Interviewer: A glutamine on a helix of our target, a YlbF family regulator from Bacillota, hydrogen-bonds to the backbone of the starting nanobody's CDR1 and CDR3 loops.

The target sequence is: MDLVSKARELGIEISKSDKFIEYKNLYNQVYKDEKNKEMIDDFRKKVVDYQLNYANKGKESEEELKKLENLQNIMMMNQDLGKFLIAETNFSIELKDIYEAIEKELELE

The starting nanobody is: QLQLVESGGGLVQAGGSMRLSCAASRNVKNFIMGWHRQAPGKQRELVAKIVDDSTNYADSVKGRFTISRDNTKNTVYLQMNSLKVEDTAVYYCAAQLLSTYLFYWGQGTQVTVSS

Predicted starting complex, target first:
């Protein structure tokens, strides 16, 4: 079996995971509401802007980080957005664990 | 400003136990709370994190360390059992915004495990 075929098998198993299913369901539920979609997209853009202007340059801004925290707190007050952010976080953790497992097999020794 | 203050570190013999605490200056229920550590000459690494009721651990500490939190006290704990010399590090508390890599950090507490 070639490497791409093995990668497709992994993708199929990821798609069956409880964390992906929960993430997918909440994604679809949240993105049906234009207000929710706009709020999430705005937050993500602001996070990217912070990364480009501060974090990627080795800098911090407590003021700007507090603004992002406040936006997150507003989203968490909406039950559907809050569940979505938690589900997205949990699925991201799963993906990072999978990537790290792959990386461990690529170590040069 | 979110301030995170670690306590409970110190010297302990291998095989021993220690509990770290992280006091937050305000409510942290909407954060991923975590413990990271940095051994001399090494990069900082994740040890444990908790989001909502879900916990995750580095492979090197699974079964030995337990993260927990008390949102009424704005406090996060790391119970460390069966300590090894390899666990010697500065341990940092972190508050992470959901679905980001943006963190508030504590100043750290030293844990030294002697053989």
């Amino acid at each position: 079996m070639d490497l791409v075929s093995k990668a497709r098998e992994l993708g199929i198993e990821i798609s069956k995971s409880d964390k992906f299913i929960e993430y997918k369901n909440l994604y679809n539920q949240v993105y049906k509401d234009e207000k929710n979609k706009e709020m999430i997209d705005d937050f993500r853009k602001k996070v990217v802007d912070y990364q480009l202007n501060y974090a990627n340059k080795g800098k911090e801004s407590e003021e700007e980080l507090k603004k992002l925290e406040n936006l997150q707190n507003i989203m968490m007050m909406n039950q559907d957005l809050g569940k979505f952010l938690i589900a997205e976080t949990n699925f991201s953790i799963e993906l990072k664990d999978i990537y790290e497992a792959i990386e461990k097999e690529l170590e040069l020794e | 400003q979110l301030q995170l203050v670690e306590s409970g570190g110190g010297l302990v013999q291998a095989g021993g136990s220690m509990r770290l605490s992280c006091a937050a200056s305000r409510n942290v229920k909407n954060f991923i709370m975590g413990w990271h550590r940095q051994a001399p000459g090494k990069q900082r690494e994740l040890v444990a994190k908790i989001v909502d009721d879900s916990t995750n651990y580095a492979d090197s500490v699974k079964g030995r360390f337990t993260i927990s939190r008390d949102n009424t006290k704005n406090t996060v704990y790391l119970q460390m059992n069966s300590l090894k010399v390899e666990d010697t590090a500065v341990y940092y508390c972190a508050a992470q915004l959901l679905s980001t890599y943006l963190f508030y950090w504590g100043q750290g507490t030293q844990v030294t495990v002697s053989s």

How should we read what follows?

Designer: All structures and binding outcomes here are computed predictions, not measurements. That glutamine is Q72, with residues numbered sequentially along each chain rather than by an antibody scheme. Each mutant is compared with the current lead, initially the starting nanobody.

Interviewer: What does L98G do in the binder's CDR3?

Designer: It is predicted to be severely damaging. L98 rests against the target's Q72, M76 and L85, and its backbone hydrogen-bonds to Q72. With glycine, no reliable binding arrangement emerges, probably because hydrophobic packing disappears and the loop loosens.

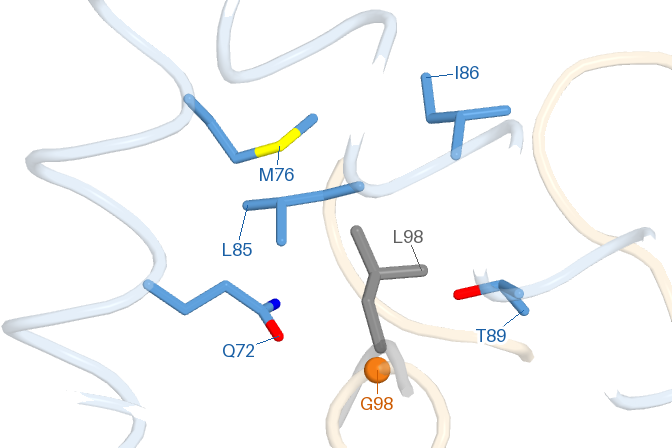
L98G is shown with the old side chain in gray, the new residue in orange, and target residues including Q72, M76 and L85 in blue. Dashes in these pictures mark polar contacts in a single prediction; some don't hold up in repeat predictions, and the text doesn't count them.

Interviewer: And N56Q/L97G/Y104F, spanning CDR2 and CDR3?

Designer: Predicted affinity is far lower. In the current lead, N56 touches target I93, L97 lies against target E69 and Q72, and Y104 meets target L65 while hydrogen-bonding to E69. Phenylalanine lacks tyrosine's hydroxyl and glycine offers no side chain, but the mutant's placement is uncertain and no single substitution can be blamed.

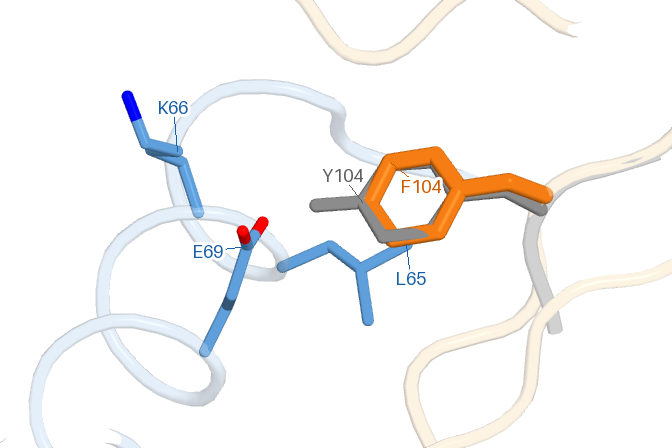
Y104F is overlaid on the earlier pose beside target L65, K66 and E69.

Interviewer: What about N30K/F31K/L97Q, in CDR1 and CDR3?

Designer: That is predicted to be very damaging too. Binder N30 hydrogen-bonds to target N73 and, through its backbone, Q72, while touching M76. Binder F31 and L97 both lean on target E69. The mutant has no dependable pose, so the charge of the new lysines apparently cannot make up for the original fit.

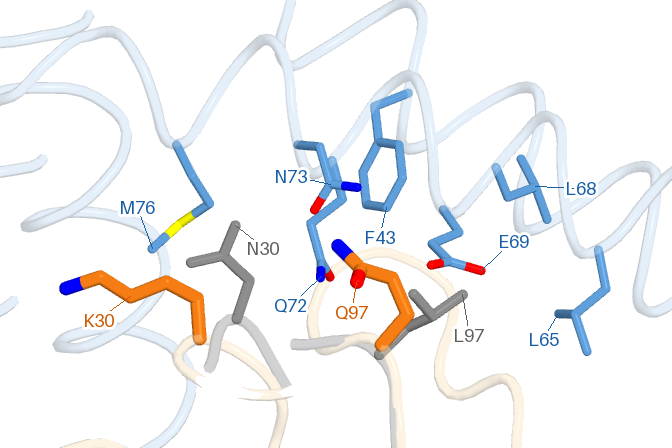
N30K and L97Q are overlaid on the earlier pose near target E69, Q72, N73 and M76.

Interviewer: How does L98P/S99F fare in CDR3?

Designer: Its predicted affinity is much lower. Binder S99 hydrogen-bonds to the target's E88, T89 and L85 backbone, which a phenylalanine side chain cannot do. Proline also constrains the backbone where L98 bonds to target Q72. Either change could explain why no convincing complex forms.

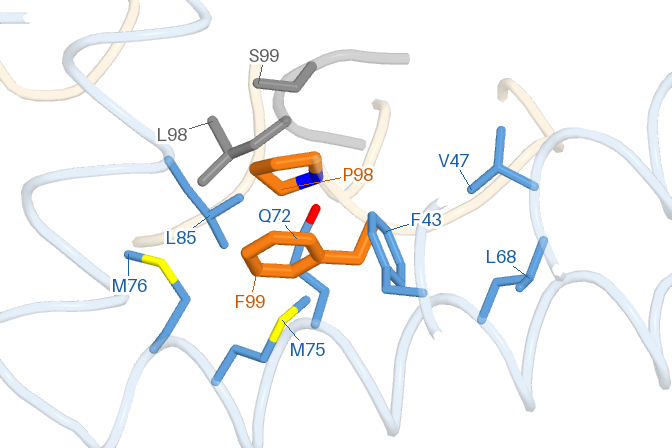
L98P/S99F is superimposed on the earlier pose among target F43, Q72, M76 and L85.

Interviewer: And T100V/F103Y, further along that loop?

Designer: The pair is predicted to be damaging, though less severely. Valine, similar in shape to threonine, keeps the packing against target F43 and V47, and either ring at binder position 103 only grazes target L65. Elsewhere, binder N56 loses touch with target I93. The local contacts do not explain the decline.

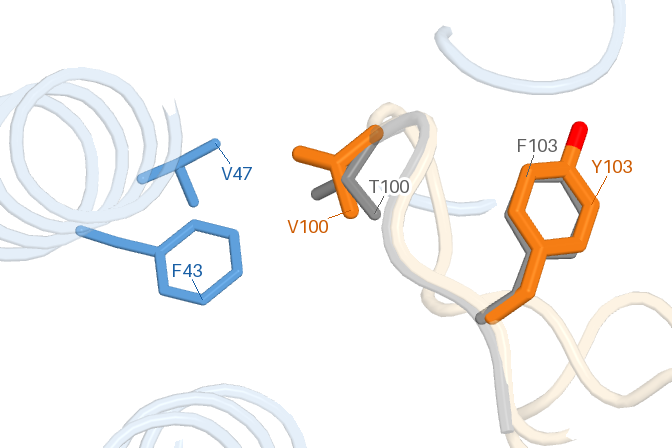
T100V/F103Y appears with target F43 and V47.

Interviewer: What happens with N56Y in CDR2?

Designer: It is predicted to be advantageous, and this mutant becomes the current lead. Asparagine simply rests against target I93. Tyrosine keeps that contact, packs against target K19, and hydrogen-bonds to K19 and N90. Its ring plausibly covers more nonpolar surface while carrying a hydroxyl out to polar partners.

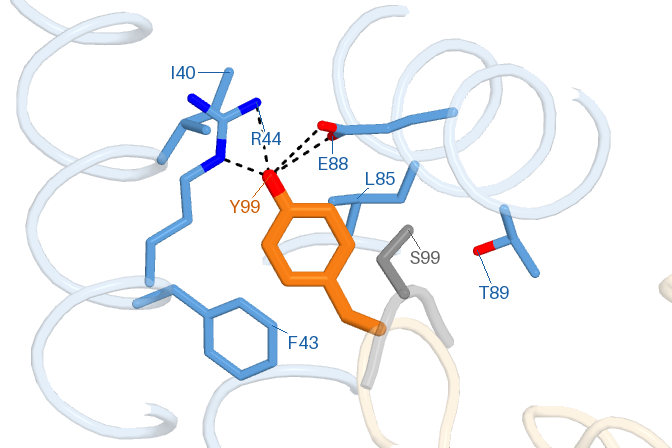
S99Y appears with target F43, L85, E88 and T89.

Interviewer: S99Y/L102Y, in CDR3, comes just before N56Y in the series. How does it compare with the starting nanobody, the lead at that point?

Designer: Predicted affinity is far lower, so neither substitution is kept. Binder S99 makes its hydrogen bonds around target L85, E88 and T89, while L102 sits against target Y50 and L65. With the tyrosines, the nanobody cannot be placed reliably, perhaps because the rings are too bulky. The current lead therefore carries N56Y alone.

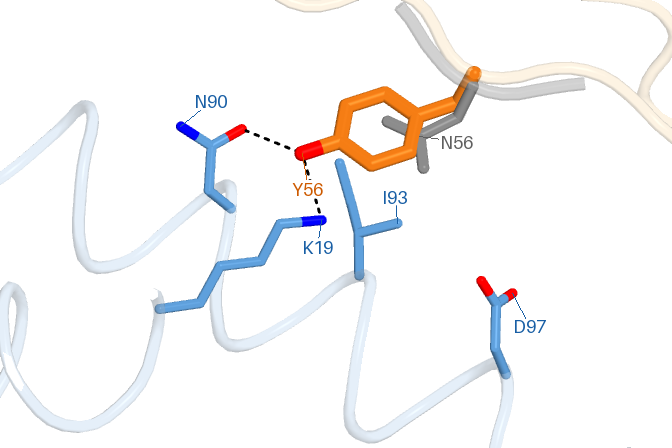
N56Y appears with target K19, N90, I93 and D97.

Interviewer: Building on N56Y, what does F31L/I32V/S54N do in CDR1 and CDR2?

Designer: Predicted affinity is higher, and all three join the current lead. L31 still leans on target E69, while the shorter V32 now only brushes target T89. N54 hydrogen-bonds to target N90, which serine scarcely reaches. Binder L97, L98 and Y104 also gain packing against target L65, I86 and E69, respectively. The new bond and a closer CDR3 fit may both help, but the credit cannot be divided.

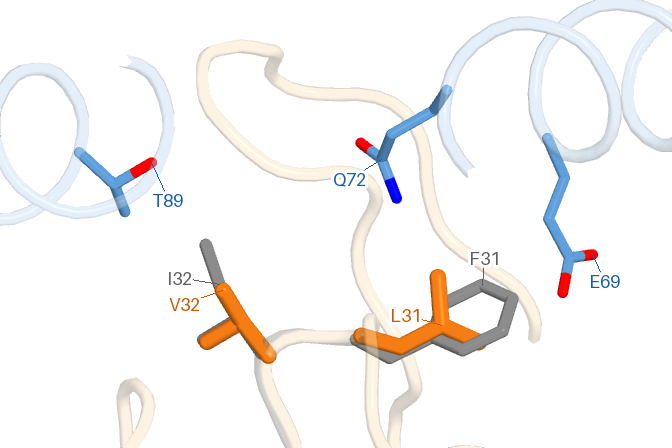
F31L and I32V are drawn with target E69, Q72 and T89.

Interviewer: What about L97G by itself?

Designer: It is predicted to be highly damaging. Binder L97 now nestles among the target's L65, L68, E69 and Q72, where leucine suits both the hydrophobic residues and the carbon stems of the polar ones. Glycine leaves no credible pose, suggesting that this space needs filling or that the loop becomes too flexible.

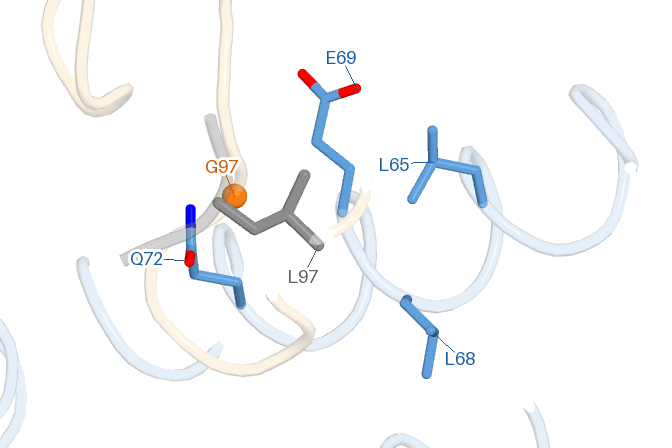
L97G is laid over the earlier pose beside target L65, L68, E69 and Q72.

Interviewer: And K29S/D52A/D53E, across CDR1 and CDR2?

Designer: These are predicted to be tolerated, with no real change, so the current lead stays. Binder positions 29 and 53 have no lasting contact with the target before or after. Alanine at 52 touches target I86 as aspartate does, so that contact seems not to need the carboxylate.

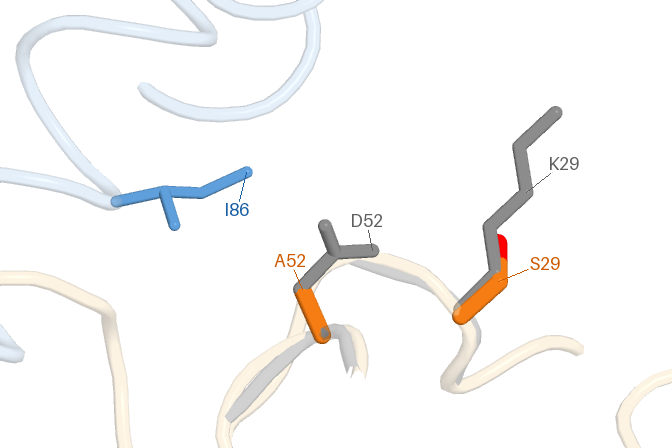
D52A and K29S are shown with target I86.

Interviewer: What does D52A do alone?

Designer: Predicted affinity is essentially unchanged, and the substitution is not adopted here. Packing against target I86 persists. A methyl group is a reasonable neighbor for isoleucine, but brings no evident gain.

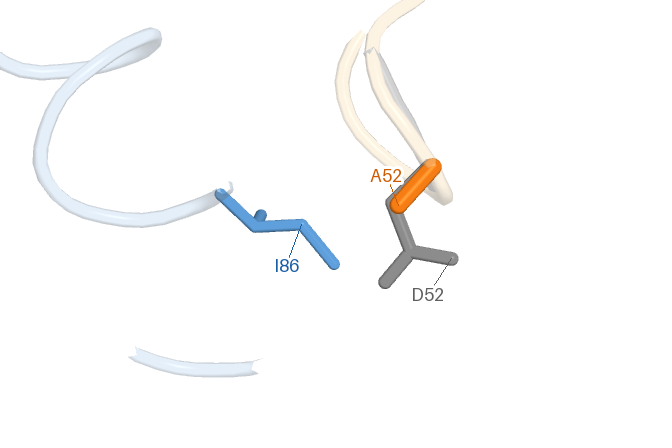
D52A is shown beside target I86.

Interviewer: How about V51L/D52Y/L102W, in CDR2 and CDR3?

Designer: This mutant is predicted to be strongly damaging. L51 and Y52 retain the contacts with target T89 and I86, but W102 loses leucine's hold on target V47, Y50 and L65. Binder Y101 now meets target Q51, and binder F103 meets Y50 and L65. In CDR1, R26 parts from the similarly charged target K66, and N30 loses its bond to target N73. The added bulk seems to rearrange the interface.

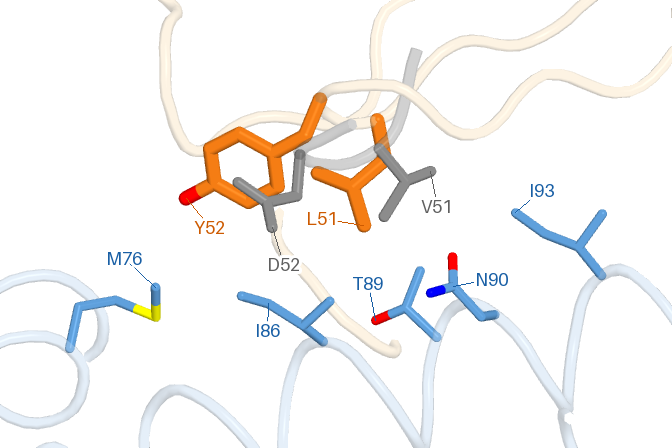
V51L and D52Y appear near target I86, T89, N90 and I93.

Interviewer: What comes of K49M/L97S/L98S, in the same loops?

Designer: Much lower predicted affinity. In the current lead, K49 touches target I93, and the leucines cover a patch running from target L65 and L68 to L85, I86 and T89. No trustworthy pose remains. Small, polar serines probably cannot cover that patch, consistent with the glycine results, although the effect of K49M is not separated.

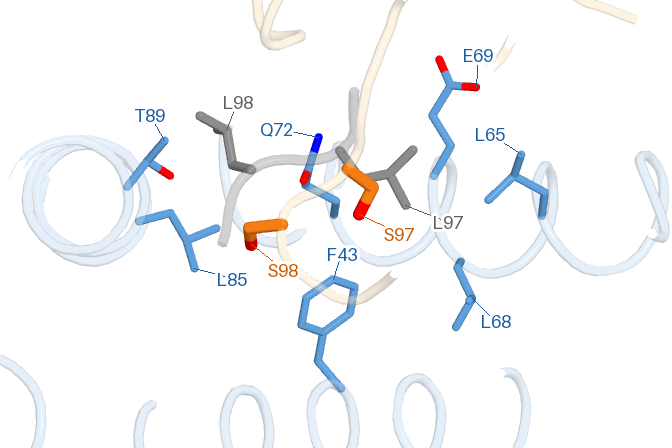
L97S and L98S are overlaid on the earlier pose near target L65, L68, Q72 and L85.

Interviewer: And L98I/L102F in CDR3?

Designer: It is predicted to be very damaging. I98 keeps the backbone bond to target Q72 and most of leucine's packing, but loses target M76. F102 retains target V47, Y50 and L65 and adds Q51 and L68. Meanwhile, binder K49 and S99 lose their packing against target I93 and E88, respectively. Shape may matter beyond hydrophobicity, though either substitution could be responsible.

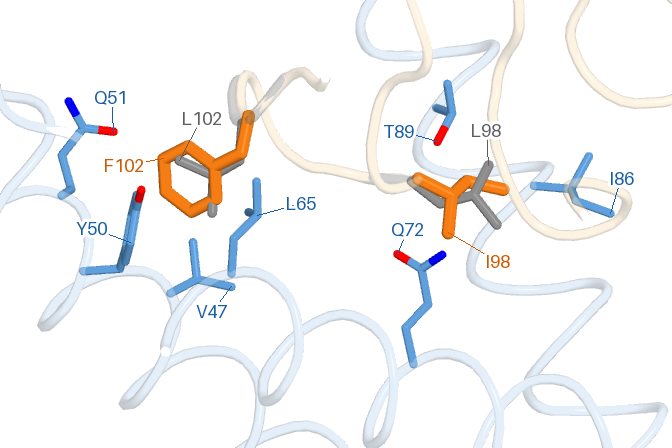
L98I/L102F is drawn with target V47, Y50, Q51, L65, Q72, I86 and T89.

Interviewer: What does D52A/D53E do in CDR2?

Designer: The pair is predicted to be tolerated, without displacing the current lead. A52 keeps the contact with target I86, and position 53 still has no steady partner. Binder Y56 loses its hydrogen bond to target K19, which hints that this bond contributes little.

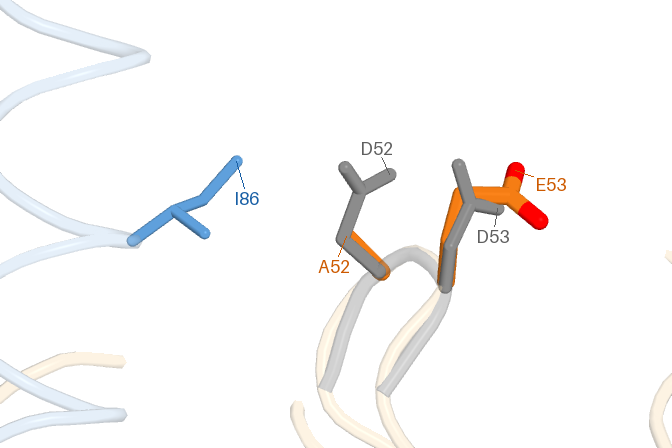
D52A/D53E is shown with target I86.

Interviewer: And D52A/Y101D, pairing CDR2 with CDR3?

Designer: It is predicted to be advantageous and becomes the current lead. A52 again rests on target I86. Binder Y101 only skims target K96, and D101 only skims target Q51. Since D52A alone makes no difference, Y101D probably supplies the gain, alone or in combination, but the contacts do not show why.

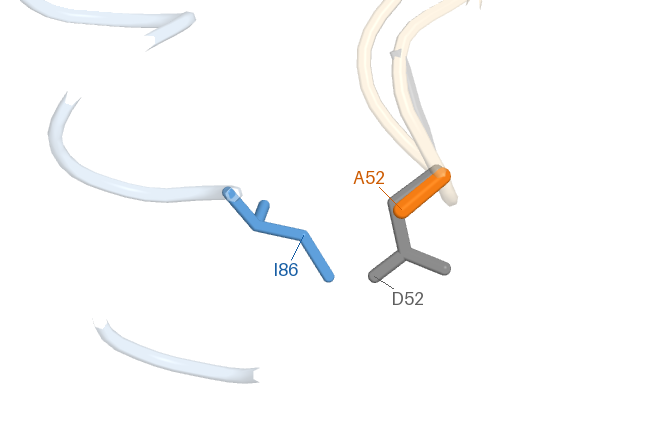
D52A from this mutant is drawn beside target I86.

Interviewer: Which design is best overall?

Designer: The one carrying F31L/I32V/D52A/S54N/N56Y/Y101D. Its predicted affinity is far higher than the starting nanobody's, and its interface is modelled with confidence.

Its sequence is: QLQLVESGGGLVQAGGSMRLSCAASRNVKNLVMGWHRQAPGKQRELVAKIVADNTYYADSVKGRFTISRDNTKNTVYLQMNSLKVEDTAVYYCAAQLLSTDLFYWGQGTQVTVSS

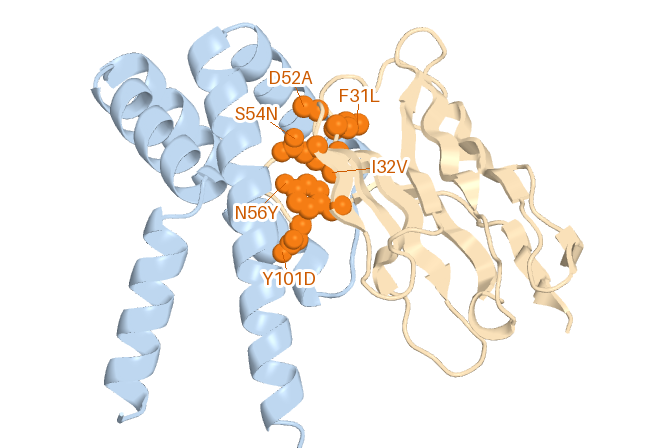
The final complex shows the target in pale blue and the binder in pale orange, with side chains that differ from the start as orange spheres.

Interviewer: So what does this target want from a binder?

Designer: The predictions favor leucines at binder positions 97 and 98, covering the helical surface around target L68, Q72, M76 and L85. They also favor a small hydrogen-bonding serine at 99 and leucine at 102, although that evidence comes from combined substitutions. The best design retains binder T100 against target F43 and V47, N30 bonded to target Q72 and N73, and both Y104's hydrogen bond and R26's salt bridge to target E69.

In CDR2, they favor tyrosine at 56, reaching target K19, N90 and I93, and possibly asparagine at 54 to bond with N90. Binder positions 29, 52 and 53 accept modest changes, and aspartate appears preferable to tyrosine at 101. The changes to avoid are glycine at 97 or 98, and combinations that make those leucines polar, reshape position 98, or put aromatic rings at 99 or 102.